Designing a nanobody against GTPase activating protein homolog 4

The target is GTPase activating protein homolog 4 (mgp4) from Dictyostelium discoideum, or possibly one domain of it. The site combines a loop with neighbouring helices and presents both charged and hydrophobic side chains.

Target sequence: IPIEEIMFKQKSKFPNLDIPYILVLLVNLIKKLDNGMGMKTEGIFRIPGHTSEVNALKKLINEQGEYQFPPDLYSIHPIASLLKLWLREMPQPLIPNYVYDKSLECQSIEEFIVFFKFLPASNQKIITYLAGFLNELVQPDNVVTSKMNLDNVAMVFAPSFLRCDSQDMILANVDREKTLVKLIIEGYLKLS

Starting nanobody: EVQLVESGGGLVQPGGSLRLSCAASGFTFSDYAMGWFRQAPGQEREFVAFITWSGGSTDYSDSAKGRFTISRDNAKNTVYLQMNSLKPEDTGVYFCAASRDYYTESGLYDYWGQGTQVTVSS

Predicted starting complex, target first:
Amino acid sequence: IPIEEIMFKQKSKFPNLDIPYILVLLVNLIKKLDNGMGMKTEGIFRIPGHTSEVNALKKLINEQGEYQFPPDLYSIHPIASLLKLWLREMPQPLIPNYVYDKSLECQSIEEFIVFFKFLPASNQKIITYLAGFLNELVQPDNVVTSKMNLDNVAMVFAPSFLRCDSQDMILANVDREKTLVKLIIEGYLKLS
Amino acid sequence: EVQLVESGGGLVQPGGSLRLSCAASGFTFSDYAMGWFRQAPGQEREFVAFITWSGGSTDYSDSAKGRFTISRDNAKNTVYLQMNSLKPEDTGVYFCAASRDYYTESGLYDYWGQGTQVTVSS
């Protein structure tokens, strides 16, 4: 469902939250699990969670907005998989298609900011939130154990930020999409 | 031009085995996750298995788990599906698919093969 509809529906329960609660829930679970070591998990965001566990988590959240998970479902890989999947399944990508081509021309975070500030407020807040989380994820003290550096993370998250509408351009734009996501993660402090 | 070409389908009796292959060309194969889907007449495509880029991780539908094995050879640009203990309900057209990430939803895959027929019947 669209971001605007999600924000409308959650307002009664979370009136002061300006991004979808599911994002906050999943990011906080990643940070808290494994005695606070979740971001150091080897292969995080690359190794898939078991499909049955991802589907069980998705069902709990969708049916009633369930906000507590059974202890046997608290595993990093299904949570990381669900975060990427939720973003990928939104009706519109975080970086809307009408700025897709222009966003790929950016060579710096400053060039990205030129049009970023005119995106819908919800998109701006979500992109800033995720970029901050991903910037923390790729810090050296996490990467030494996780083996997921900035390049790796940008590659696996590109489909969560951007969607190419032209099938014949998908291959041509892979590296450009990765480069843009790296700029966003590295420059996230300038987004706020 | 991207091409995915499945082969290895055929007629087999219940309890038998088949090995499907999918030859890929026109893209950097090692950058893509691969999946197998199947479709019976009048039905929607059903997830069977996926395999990550390097082949380090796999997962399966409940109906395939324990009987089917997905694998890939990145040097040959080929993904395989070993199907053992075949049942009549496994009958259908089997498609390989490619995407930038692993998914169980067919709508999230970028490229598709034409499919190969698998028929399990006495």

Every structure and outcome here is computed, and none is measured. Numbering runs sequentially along each chain rather than by an antibody scheme. Replacements are always in the nanobody, and each trial is compared with the parent sequence, the best design so far.

Problem 1. CDR1 Y32 rests on target L171. In CDR3, Y102 touches target P48 and hydrogen-bonds to target S81, while T104 meets target T51. Would ordering Y32F, Y102L and T104R give us a better binder?

Solution. No, a worse one is predicted, and we keep the parent sequence. The complex cannot be modelled reliably. Losing the ring and hydroxyl of Y102 is a plausible cause, but any of the three could contribute.

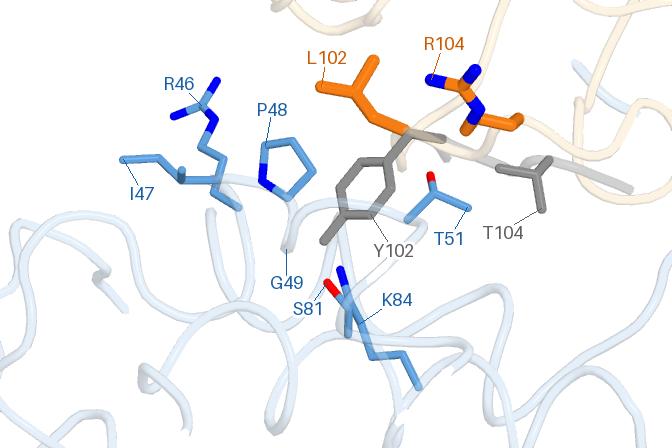
Y102L and T104R with target residues including P48, T51 and S81; old side chains are gray, new ones orange and target residues blue. Throughout, dashed lines are the polar contacts of just the one model drawn; the text goes by what most predictions agree on, which may be fewer bonds.

Problem 2. CDR2 S57 touches target P48. In CDR3, R100 lies against target P159 and V174 and forms a salt bridge with target E177; Y103 contacts target L85 and R88, hydrogen-bonding to the latter. Would S57L, R100K and Y103Q help or hurt?

Solution. They hurt predicted binding badly and are dropped. No dependable binding arrangement emerges. Lysine keeps the charge but lacks arginine's flat guanidinium group, and glutamine has no ring, so lost packing may be involved.

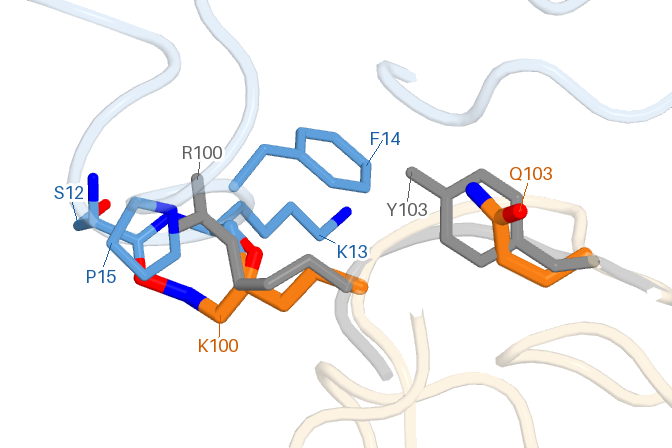
R100K and Y103Q, with the old binder laid onto the new pose, and target S12, K13, F14 and P15.

Problem 3. In CDR3, S106 and G107 make no lasting contact, while L108 leans on target R88. Tell me whether S106G, G107D and L108Y compromise binding.

Solution. They don't; they strengthen it in the prediction, and all three enter the parent sequence. Y108 spans target R88 and E89 and hydrogen-bonds to the latter, while G106 and D107 remain unengaged. Framework V2 gains target L171, Y111 moves there from target Q167, and Y103 loses its hydrogen bond. A ring may cover the long charged side chains better than leucine, though the loop's shape could also matter.

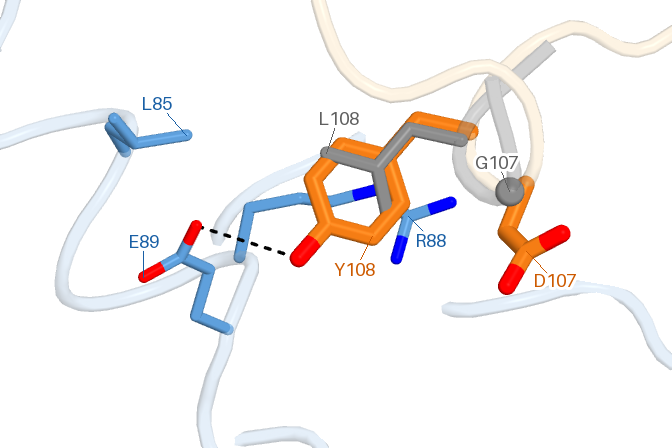
L108Y and G107D with target L85, R88 and E89.

Problem 4. Y103 and Y108 both touch target R88, and Y108 also contacts and hydrogen-bonds to target E89. Does binding survive Y103W and Y108F intact?

Solution. Not quite: predicted binding weakens slightly, so neither is kept. W103 reaches target K84, L85 and R88, and F108 keeps its packing without the hydrogen bond. Either the added bulk or the missing hydroxyl could carry the cost.

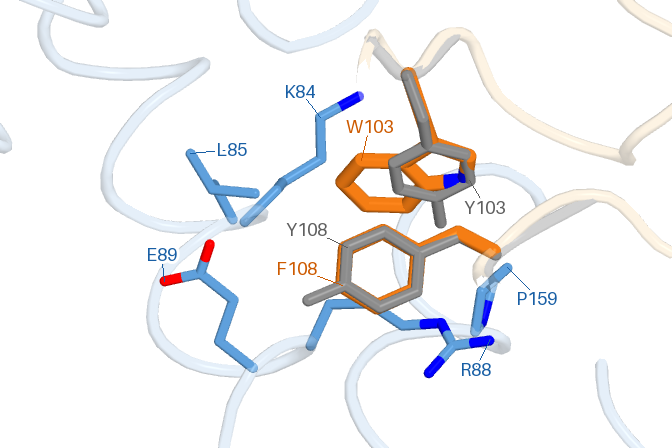
Y108F and Y103W with target K84, L85, R88, E89 and P159.

Problem 5. In CDR2, T52 touches target P48, and D59 sits against target T51, hydrogen-bonding to its backbone and side chain. Y103 meets target R88. Would T52V, D59T and Y103M be a gain or a loss?

Solution. A large predicted loss, and the parent sequence stands. The nanobody's placement becomes uncertain. Threonine may be unable to reproduce aspartate's hydrogen bonds, though that replacement is not isolated.

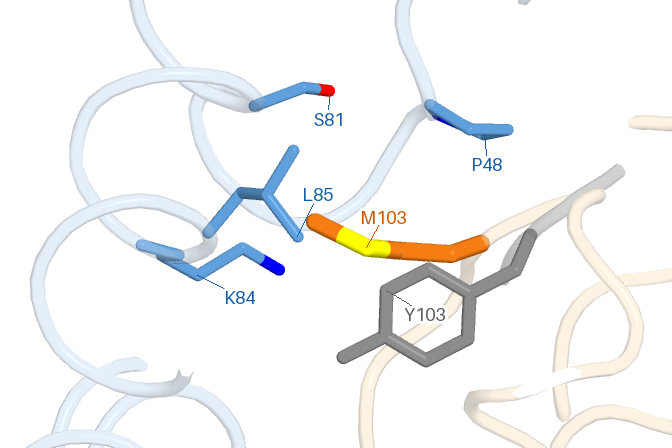
Y103M, with the old binder laid onto the new pose, and target P48, S81, K84 and L85.

Problem 6. CDR2 F50 and S57 both touch target P48. CDR3 D110 touches target I170, and its backbone hydrogen-bonds to target Q167. Would F50T, S57E and D110N give us a better binder?

Solution. No, a far worse one is predicted, and we discard them. There is no trustworthy pose to inspect, but small, polar threonine probably covers the proline less well than phenylalanine.

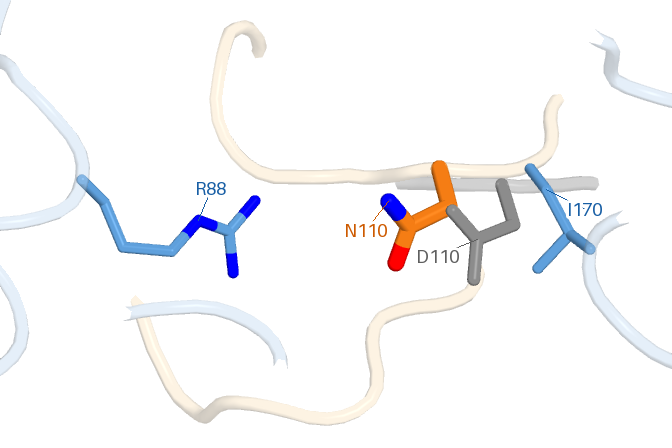
D110N with target R88 and I170.

Problem 7. CDR1 A33 and CDR2 S54 and G55 have no consistent partners. Y108 lies across target R88 and E89, hydrogen-bonding to the latter. Would A33S, S54D, G55S and Y108F help or hurt?

Solution. They help predicted binding, and all four are carried forward. D54 forms a salt bridge with target R46, F108 preserves the packing, and S33 and S55 find no regular partner. The new charge pair is the likeliest explanation, and the hydroxyl at 108 appears dispensable here.

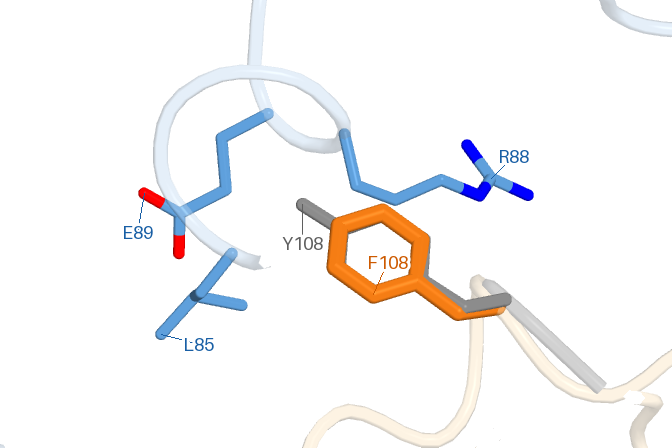
Y108F with target L85, R88 and E89.

Problem 8. CDR1 D31 grazes target M155, S33 is unengaged, and S57 touches target P48. Tell me whether D31S, S33A and S57E compromise binding.

Solution. No, predicted binding is about the same, and the parent sequence stays. E57 lies along target I47 and P48, Y111 regains target Q167, and S31 and A33 make no lasting contact. The added contacts bring no evident net benefit.

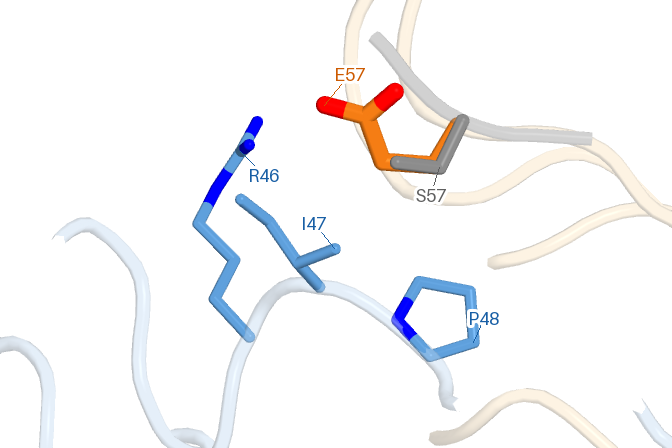
S57E with target R46, I47 and P48.

Problem 9. S33 has no partner, S57 meets target P48, and T104 meets target T51. Does binding survive S33A, S57E and T104M intact?

Solution. No, it is predicted to weaken, so none is kept. M104 spreads over target T51, V54 and N55, and F50 and Y60 also reach target T51. E57 touches target I47 and P48 and pairs with target R46, which gains a hydrogen bond from S55 but loses its bridge to D54. The two acids may compete for one arginine, or methionine may shift the fit.

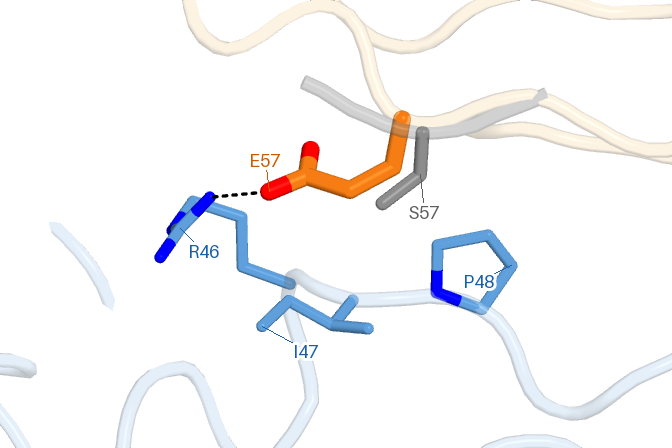
S57E with target R46, I47 and P48.

Problem 10. S33 remains unengaged, and Y103 rests on target R88. Would S33A and Y103W be a gain or a loss?

Solution. A predicted loss, leaving the parent sequence unchanged. A33 adds no contact, while W103 again reaches target K84, L85 and R88. Both trials containing Y103W fall short, suggesting that the larger ring fits this helix less comfortably despite touching more of it.

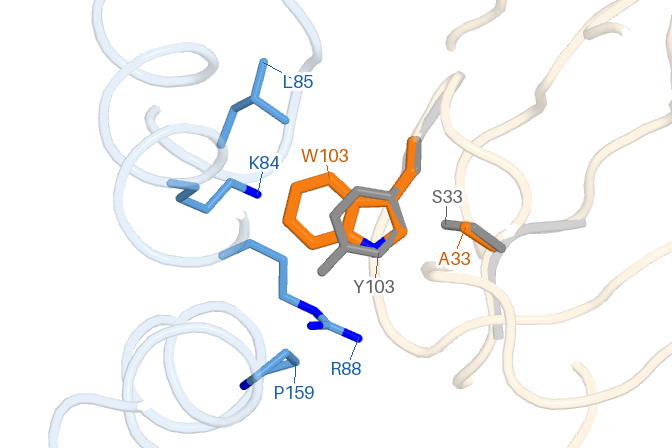
Y103W and S33A with target K84, L85, R88 and P159.

Problem 11. Y32 lies against target L171, beside the unengaged S33. Would ordering Y32W and S33A give us a better binder?

Solution. Yes, a better one is predicted, and both enter the parent sequence. W32 still contacts target L171, Y111 loses that contact, and A33 has no partner. The contacts alone do not explain the gain, though a broader ring may cover the leucine better.

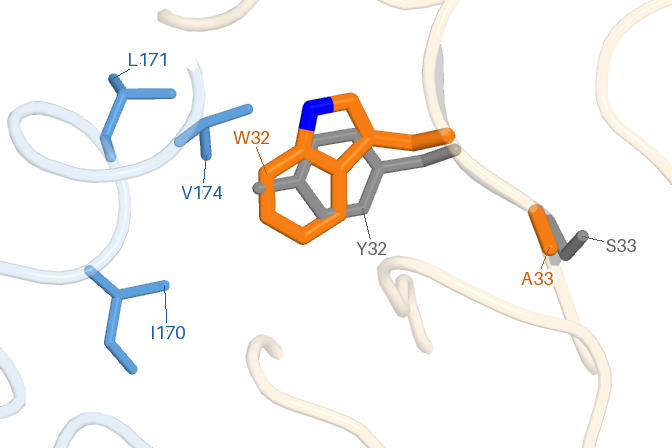
Y32W and S33A with target I170, L171 and V174.

Problem 12. W32 covers target L171, and S57 touches target P48. Would W32F and S57E help or hurt?

Solution. They hurt predicted binding and are dropped. F32 retains target L171, which Y111 also regains; E57 adds target I47, and S55 hydrogen-bonds to target R46. Since S57E appears in the neutral trial 8, the smaller ring is the likelier cause.

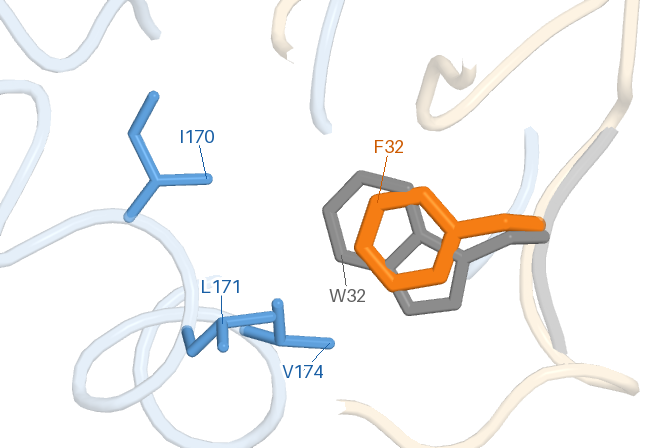
W32F with target I170, L171 and V174.

Problem 13. CDR1 T28 has no regular partner, while W32 and S57 meet target L171 and P48 respectively. Tell me whether T28I, W32Y and S57E compromise binding.

Solution. Yes, predicted binding suffers, and the parent sequence stands. I28 stays unengaged, Y32 keeps target L171, E57 adds target I47, and D59 settles against target T51. This again fits a preference for tryptophan at 32, without isolating it.

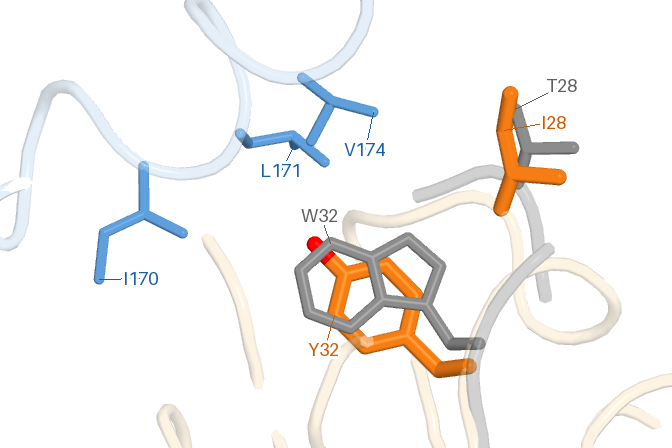
W32Y and T28I with target I170, L171 and V174.

Problem 14. W32 rests on target L171 and F50 on target P48. Does binding survive W32Y and F50L intact?

Solution. No, it weakens greatly in the prediction, and neither is kept. Y32 only brushes target L171 and V174, while L50 still meets target P48. D59 gains packing against target H50 and T51, and D101 against target K84. The drop exceeds that of trial 13, suggesting that leucine is a poor substitute for an aromatic ring against proline.

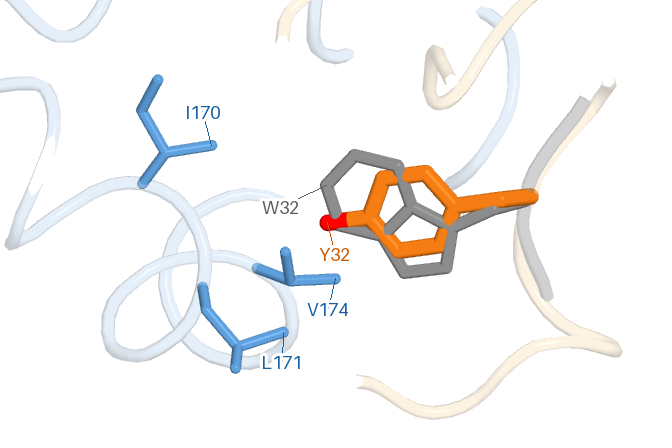
W32Y with target I170, L171 and V174.

The best design comes from trial 11. It carries Y32W, S54D, G55S, S106G, G107D and L108F, has a confidently modelled interface, and is predicted to be far better than the start.

Final sequence: EVQLVESGGGLVQPGGSLRLSCAASGFTFSDWAMGWFRQAPGQEREFVAFITWDSGSTDYSDSAKGRFTISRDNAKNTVYLQMNSLKPEDTGVYFCAASRDYYTEGDFYDYWGQGTQVTVSS

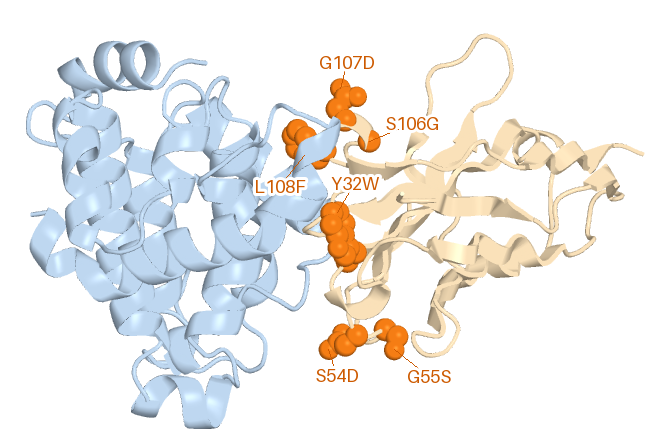
The whole final complex, with the target pale blue, the binder pale orange and side chains that differ from the start as orange spheres.

What, then, does this target want? The predictions favor tryptophan at 32, joining V2 and F27 around target L171; phenylalanine at 50 against target P48; and tyrosine at 103 with phenylalanine or tyrosine at 108 over target R88. They also favor aspartate at 54 opposite target R46. The best design retains the polar links from D59, R100, D101 and Y102 to target T51, E177, K84 and S81 respectively, and from the backbone of D110 to target Q167.

The predictions disfavor designs that shrink the rings at 32 or 50, replace Y103, enlarge T104 or disturb D59, R100 or Y102, and glutamate at 57 shows no benefit. Because replacements always come in groups, each preference is an inference, and touching more of the target does not by itself improve predicted binding.